Engineer: The target is Stress-response A/B barrel domain-containing protein.

Target sequence: MIRHIVFFTVPEENRDAVRKGLSGLTAIPHALKLEIGENVKKDQWGNSVDFIVYGEFENEAALAAYKADPAYDLSTRTVKPLRETRVAADFNSDTAVKAPIR

Starting nanobody sequence: QVQLVESGGALVQPGGSLRLSCAASGFTFSTASLRWYRQAPGKEREWVAAIYRILDGTTYEDSVKGRFTISRDDARNTVYLQMNSLKPEDTAVYYCAATPATVTGNTIYSDGKEHWGQGTQVTVSS

In silico complex, binder last:
């Protein structure tokens, strides 16, 4: 399973428009779970991220299909001119070190 | 139980027009994004058009842009595909599909699950 995580920083005046643009990603099939969240900003060591896109995908092919979807392009065209930074990471949860399940 | 039922498929002449309908039940239609797909004989199923809810808007596959129009009627839980200037290449079984979304506090959630209809046959032939 692939965990897809994207962090965004956004100028204050553009936050509502970026929230709407990122939320359009929920129209895309292919994810097992997709969440668009706002950072609660409770961490004590520098916490500038505004929005998080979190996705779970069965495999890399599902993630690729998600990124190839026309709604992904629509969301990207809306968000890219309005956001400051985007940092993304993907990892395979099958090979990750995990805490024991109780 | 989620249901999507397509109707309106027919045999039409090249250059003709046809309107497909898809009646939906068993989920919250007003938060769903809706799509039309088609599958020609011997080909893989392909996306044709989409109408979104949250970001609002429509998108079209390049070969149908300008000829097809997707629309929705939330009061009737129905999505439509108006097909104009039909070509033999448009011959396919047409499917509608829905992807609901859930709003929870500051989070918008989707399980990525797409619900499908049974399809309706469109044939464009002289």
């Amino acid at each position: 399973m692939i965990r897809h995580i994207v962090f965004f920083t956004v100028p204050e005046e553009n936050r509502d428009a970026v929230r709407k643009g990122l939320s359009g990603l929920t129209a895309i099939p292919h994810a097992l779970k997709l969440e668009i969240g706002e950072n609660v900003k409770k961490d004590q060591w520098g916490n500038s991220v505004d929005f998080i896109v979190y996705g779970e995908f069965e495999n890399e092919a599902a993630l690729a299909a998600y990124k190839a979807d026309p709604a992904y392009d629509l969301s990207t065209r809306t968000v890219k001119p309005l956001r400051e930074t985007r940092v993304a990471a993907d990892f395979n949860s099958d090979t990750a070190v995990k805490a024991p399940i109780r | 139980q989620v249901q999507l039922v397509e109707s309106g498929g027919a045999l039409v002449q090249p250059g003709g027009s046809l309107r497909l309908s898809c009646a939906a039940s068993g989920f919250t239609f007003s938060t769903a994004s809706l799509r039309w797909y088609r599958q020609a004989p011997g080909k893989e199923r392909e996306w044709v058009a989409a109408i979104y809810r949250i970001l609002d808007g429509t998108t079209y596959e390049d070969s149908v842009k300008g000829r097809f129009t997707i629309s929705r009627d939330d009061a009737r839980n129905t999505v439509y595909l108006q097909m104009n200037s039909l070509k033999p290449e448009d011959t396919a079984v047409y499917y509608c599909a829905a992807t609901p979304a859930t709003v929870t506090g500051n989070t918008i959630y989707s399980d990525g699950k797409e619900h499908w209809g049974q399809g309706t046959q469109v044939t464009v032939s002289s």

Analyst: Every structure and binding outcome here is a prediction, with no measurement behind it.

Engineer: The first mutant is Tyr109→Ser, in the binder's CDR3. The tyrosine lies against Lys33 and Glu35 on a target strand. What happens?

Analyst: It is a better predicted binder and becomes the parent sequence. Ser109 still touches target Glu35 but no longer Lys33, and binder Leu55 loses contact with target Lys20. The ring seems dispensable, though these contacts don't explain the gain.

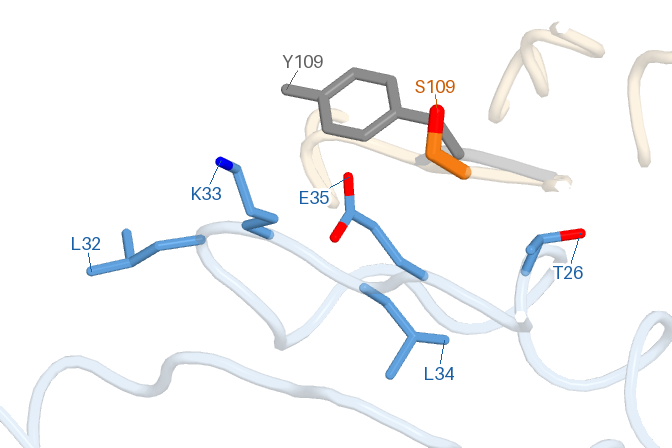
Tyr109→Ser, with the old side chain in gray, the new one in orange, and target residues including Lys33 and Glu35 in blue. In every panel, a dashed line is a polar contact in that particular model; the text goes by what most predictions agree on, which may be fewer bonds.

Engineer: What about Pro100→Leu? This CDR3 proline has no lasting contact with the target.

Analyst: Computed binding goes up, so Leu100 joins Ser109 in the parent sequence. The leucine makes no stable contact either. Proline restricts the backbone, so replacing it may let the loop settle more favorably.

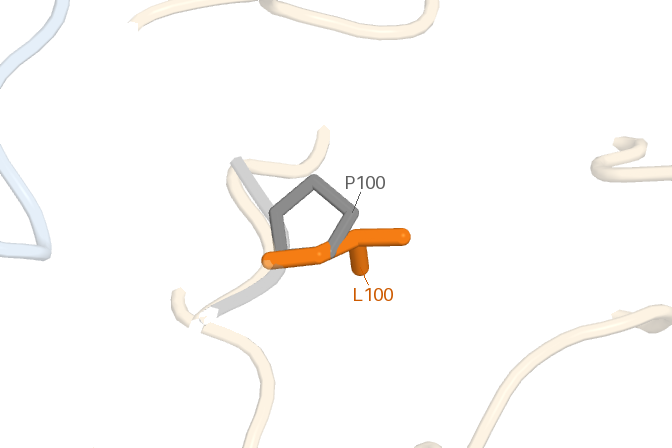
Pro100→Leu, with no target residue near enough to draw.

Engineer: Next is Arg35→Asn/Ser110→Met. In CDR1, Arg35 forms a salt bridge with target Asp69, hydrogen-bonds to the Ala27 backbone and touches Pro29. In CDR3, Ser110 rests on target Thr26, hydrogen-bonds to its backbone and pairs backbone to backbone with Leu34.

Analyst: This mutant is predicted to bind far more weakly, and the parent sequence stays. No reliable bound arrangement emerges. Asparagine lacks arginine's reach and charge, and methionine may crowd the serine's site, but their effects can't be separated here.

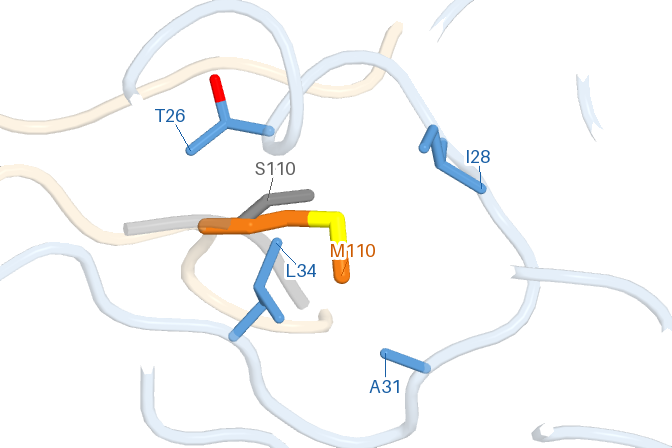
Ser110→Met beside target Thr26, Ile28, Ala31 and Leu34.

Engineer: And Ser33→Leu/Ser110→Ile? Ser33 in CDR1 touches target Ala27, while Ser110 has those links to target Thr26 and Leu34.

Analyst: The pair is predicted to be severely damaging and is dropped. The binder can't be placed on the target with confidence. Both serines may occupy spaces too tight for branched hydrophobic side chains, although either change could be responsible.

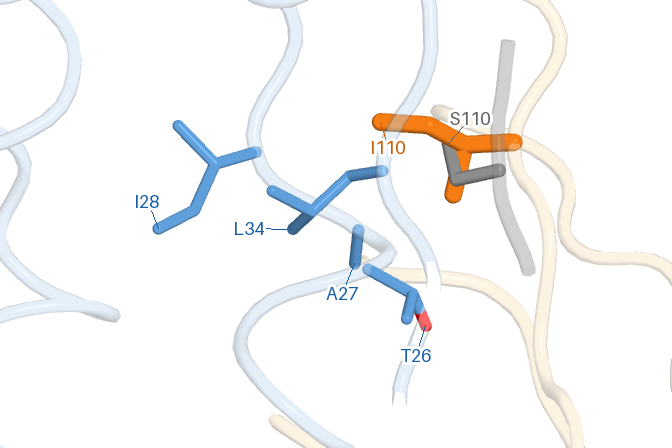
Ser110→Ile beside target Thr26, Ala27, Ile28 and Leu34.

Engineer: How does Thr102→Tyr fare? This CDR3 threonine doesn't consistently touch the target.

Analyst: Computed binding is about the same, and the parent sequence keeps threonine. The tyrosine finds no lasting partner on the target, which probably explains why its extra bulk matters so little.

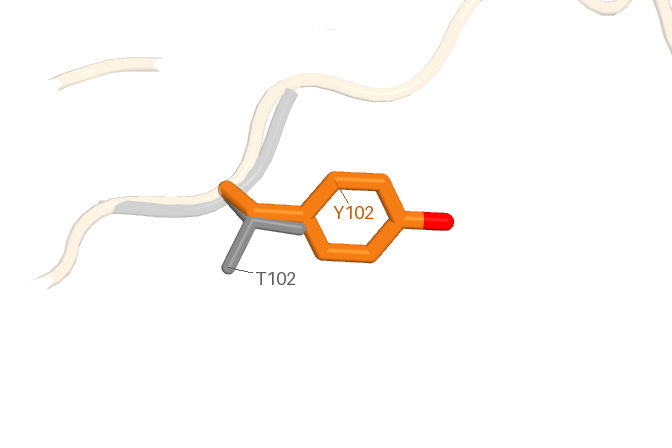
Thr102→Tyr, with no target residue within drawing range.

Engineer: Take Arg35→Ser by itself, replacing the arginine that meets target Ala27, Pro29 and Asp69.

Analyst: It is predicted to destabilize the complex greatly, so arginine stays. Ser35 holds no persistent contact with the target. This isolates position 35: serine is probably too short to reach the Ala27 backbone, and it has no positive charge to pair with Asp69.

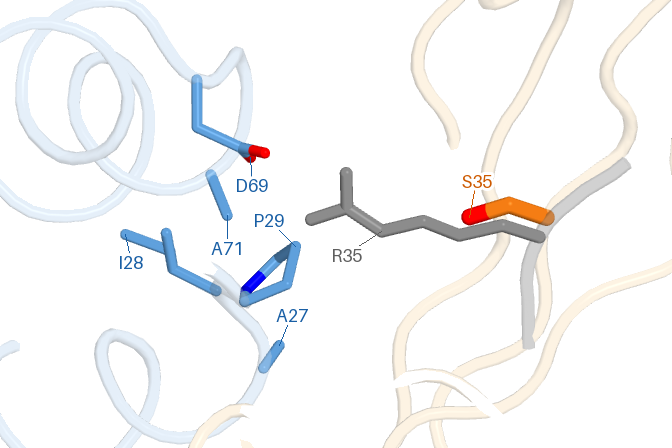
Arg35→Ser with target residues including Ala27, Pro29 and Asp69.

Engineer: What of Asn106→His in CDR3? The asparagine only grazes Ile36, Gly37 and Glu38 on the target strand.

Analyst: The change is predicted to be tolerated, with no clear gain, and isn't carried forward. His106 settles against target Glu38. That contact may be too peripheral to contribute much.

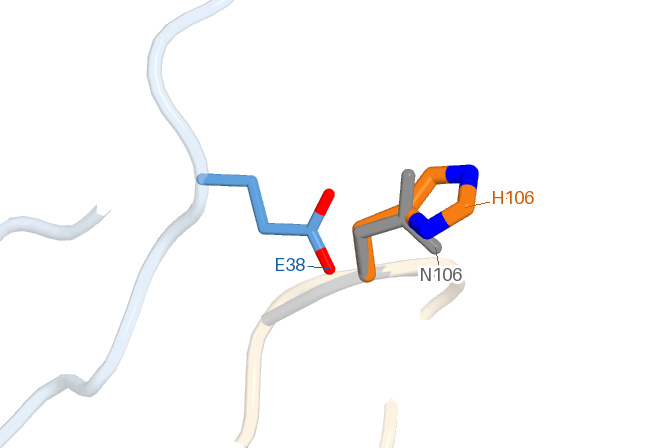
Asn106→His next to target Glu38.

Engineer: Now Gly57→Ala/Thr59→Val, both in CDR2. Gly57 brushes target Leu74, and Thr59 sits against Pro70 on the same target helix.

Analyst: This is a poorer predicted binder, and the parent sequence stands. Ala57 still brushes Leu74, while Val59 only skims Pro70 and Leu74. Binder Asp56 gains a salt bridge with target Lys20, binder Leu55 trades target Ser75 and Thr78 for Gly24, and binder Arg35 leaves target Pro29. Looser packing along the helix may outweigh the gains, but neither change can be blamed alone.

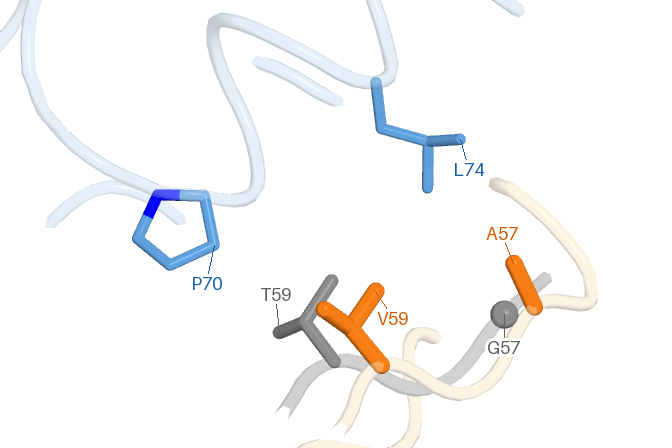
Gly57→Ala/Thr59→Val with target Pro70 and Leu74.

Engineer: What does Ser110→Asp do? The serine touches target Thr26 and hydrogen-bonds to the backbones of Thr26 and Leu34.

Analyst: Computed binding goes down sharply, so serine remains. Asp110 keeps the Thr26 packing and the Leu34 backbone pairing, but loses the hydrogen bond to Thr26. The larger cost may come from pressing a negative charge into a snug site near backbone carbonyls. A need for something small and neutral would also fit the mutants containing Met110 and Ile110.

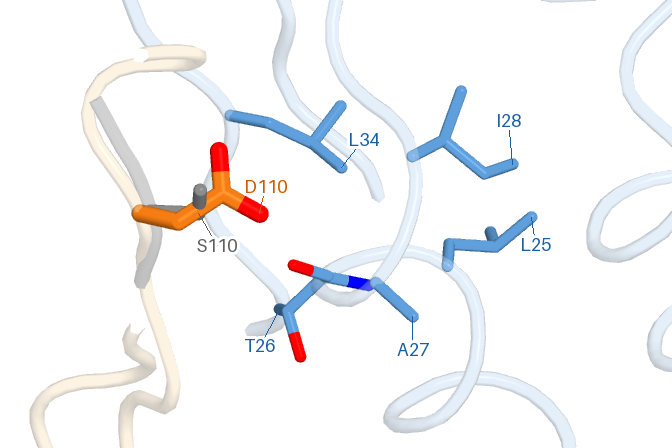
Ser110→Asp among target residues including Thr26, Ile28 and Leu34.

Engineer: Consider Tyr52→Leu in CDR2. The ring lies across target Ala27, Ala71 and Leu74.

Analyst: The mutant is predicted to bind more weakly and is set aside. Leu52 retains only Ala71. The flat ring appears to bridge two target helices in a way that the shorter, branched leucine cannot.

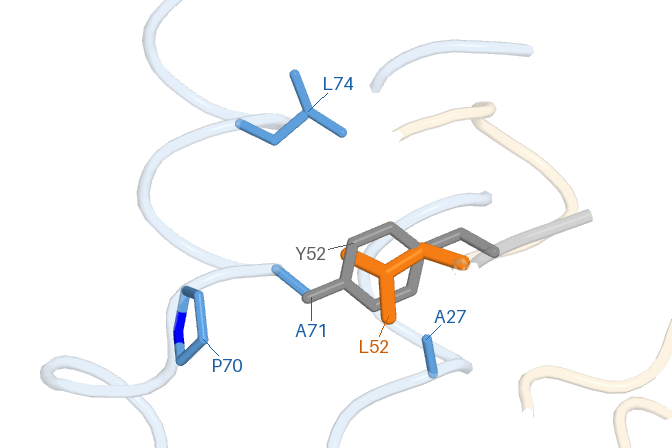
Tyr52→Leu facing target Ala27, Pro70, Ala71 and Leu74.

Engineer: In the same loop, how about Leu55→Phe? In the parent sequence, the leucine contacts target Gly21, Leu74, Ser75 and Thr78.

Analyst: Predicted binding is essentially unchanged, and leucine stays. Phe55 touches target Lys20, Gly21, Gly24 and Leu74, and its backbone hydrogen-bonds to Ser23. Binder Thr59 picks up target Leu74 and binder Ile108 picks up target Ile36, while binder Arg35 loses target Pro29. With the Ser75 and Thr78 contacts also gone, gains and losses seem to cancel.

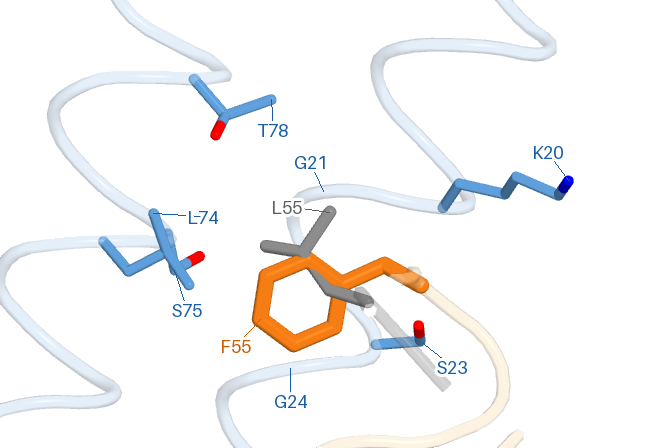
Leu55→Phe with target residues including Lys20, Gly21, Gly24 and Leu74.

Engineer: And Asp111→Ser? This CDR3 aspartate has only glancing contact with target Ala31 and Leu32.

Analyst: It is predicted to be neutral, leaving the parent sequence as it is. Ser111 lightly touches the same residues, plus target Lys33. The negative charge seems to matter little here.

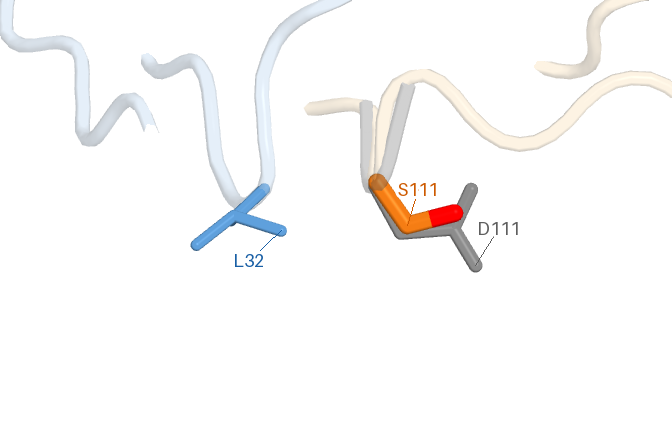
Asp111→Ser near target Leu32.

Engineer: What happens with Arg35→Trp, where the arginine bonds with target Asp69 and Ala27 and leans on Pro29?

Analyst: The mutant is a much poorer predicted binder and is discarded. Its placement on the target is too uncertain to describe contacts. Bulk apparently can't substitute for arginine: as with serine and asparagine, the likely problem is losing a long, flexible side chain with a positive tip.

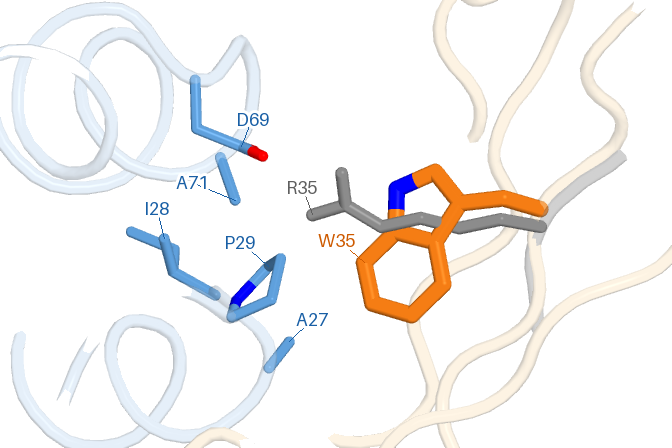
Arg35→Trp with target residues including Ala27, Pro29 and Asp69.

Engineer: Next is Ile54→Tyr/Gly57→Ala in CDR2. Ile54 rests on target Ser23, and Gly57 just reaches target Leu74.

Analyst: This mutant is predicted to bind more tightly, and both changes enter the parent sequence. Tyr54 and Ala57 keep much the same contacts. Nearby, binder Leu55 gains target Gly24 and Ala71 while losing Thr78, and binder Asp56 forms a salt bridge with target Lys20. Binder Arg35 loses target Pro29, and binder Ser110 loses its hydrogen bond to target Thr26, so that bond seems dispensable.

CDR2 may sit better as a whole. The salt bridge also appears with Gly57→Ala/Thr59→Val, which suggests that Ala57 encourages it, but that mutant is a poorer predicted binder. Neither change can take the credit alone.

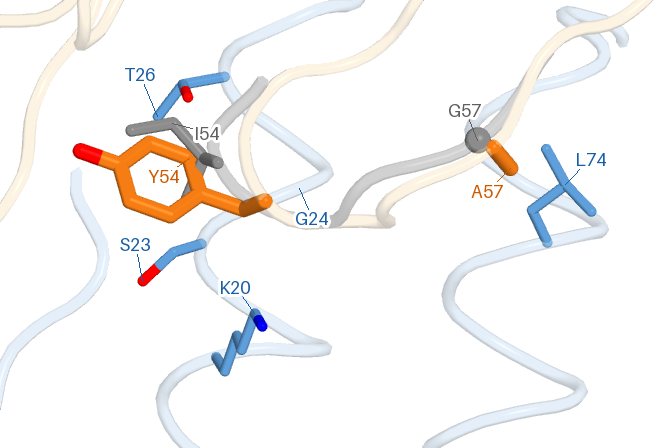
Ile54→Tyr/Gly57→Ala with target residues including Lys20, Ser23, Gly24 and Leu74.

Engineer: From there, what about Tyr54→Asn/Ser109→Leu? Tyr54 contacts target Ser23, and Ser109 contacts target Glu35.

Analyst: The pair is predicted to destabilize the complex severely and isn't kept. Asn54 gives up the Ser23 packing and makes a backbone hydrogen bond to target Lys20. Leu109 touches target Lys33 and Glu35, as Tyr109 does in the starting design. Binder Ser110 regains its bond to target Thr26, but binder Leu55 loses target Gly21, Gly24 and Ala71. Poorer CDR2 packing, renewed bulk at 109, or both could be responsible.

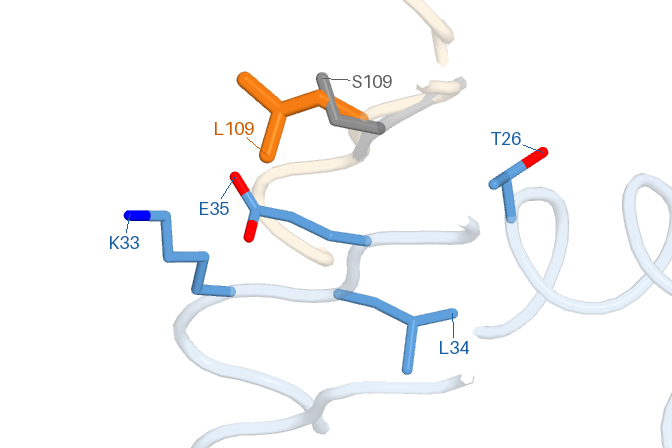
Ser109→Leu beside target Thr26, Lys33, Leu34 and Glu35.

Engineer: How does Asn106→Arg do? In the current parent sequence, the asparagine lies against target Glu38.

Analyst: Computed binding holds level, and asparagine is retained. Arg106 keeps that contact and adds a salt bridge with Glu38. The ion pair may only just repay the cost of shedding water and ordering a long side chain. As with histidine, closer contact here brings no clear benefit.

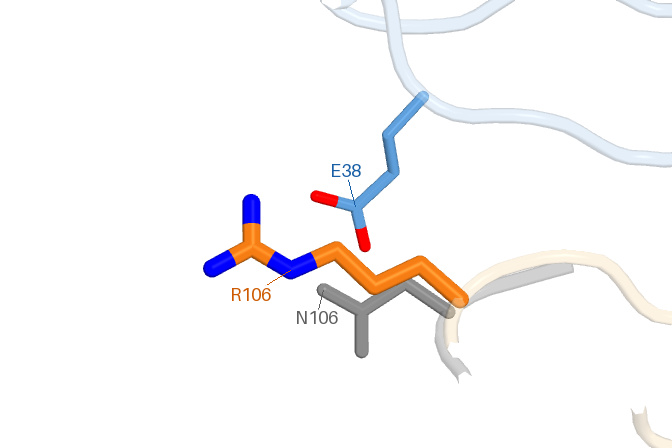
Asn106→Arg next to target Glu38.

Engineer: And Tyr52→Trp? The tyrosine still spans target Ala27, Ala71 and Leu74.

Analyst: The change is predicted to be damaging, so tyrosine stays. Trp52 keeps those partners and adds target Pro70. Binder Ser110 recovers its bond to target Thr26, but binder Ile108 loses its packing against target Ser23 and Ile36. The larger ring may shift the binder at CDR3's expense. Together with the leucine result, this suggests a site suited to tyrosine's size and shape.

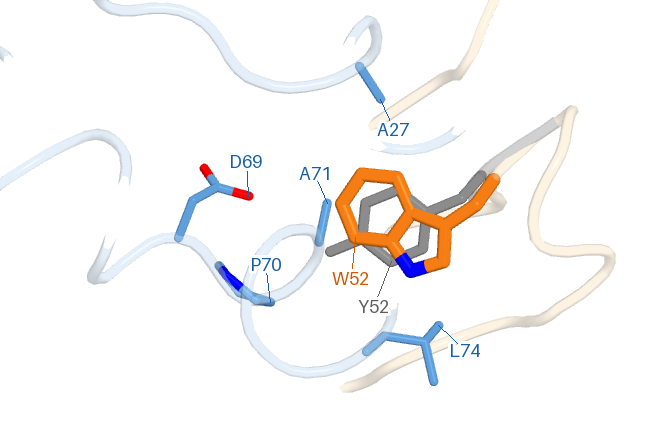
Tyr52→Trp facing target residues including Ala27, Pro70, Ala71 and Leu74.

Engineer: Which sequence comes out best overall?

Analyst: The one carrying Ile54→Tyr/Gly57→Ala/Pro100→Leu/Tyr109→Ser. It is a far better predicted binder than the starting design, though confidence in its modelled interface is moderate.

Best sequence: QVQLVESGGALVQPGGSLRLSCAASGFTFSTASLRWYRQAPGKEREWVAAIYRYLDATTYEDSVKGRFTISRDDARNTVYLQMNSLKPEDTAVYYCAATLATVTGNTISSDGKEHWGQGTQVTVSS

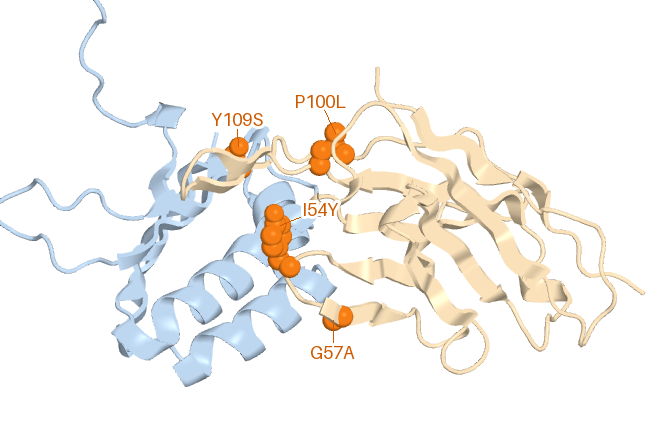
The whole final complex, with the target in pale blue, the binder in pale orange, and side chains that differ from the start as orange spheres.

Engineer: So what does this target want from a binder?

Analyst: The predictions most strongly favor keeping arginine at binder position 35, where it reaches target Asp69 and the Ala27 backbone, and a small, neutral serine at 110, beside target Thr26. Binder Ile108 and Ser110 also pair their backbones with target Ile36 and Leu34, holding CDR3 along the strand.

Against the target helices, they favor tyrosine at binder position 52 and a hydrophobic residue at 55, either leucine or phenylalanine. Tyr54 and Ala57 are favored together, accompanied by a salt bridge from binder Asp56 to target Lys20. In CDR3, serine is preferred to tyrosine at 109 and leucine to proline at 100, although direct contacts explain neither preference.

The predictions argue against replacing Arg35, putting aspartate or probably anything bulky at 110, and exchanging Tyr52 for leucine or tryptophan. Leu33, Val59, Asn54 and Leu109 are suspect, but appear only in paired changes. The changes tried at binder positions 102, 106 and 111 make little difference to computed binding, even when one adds a salt bridge.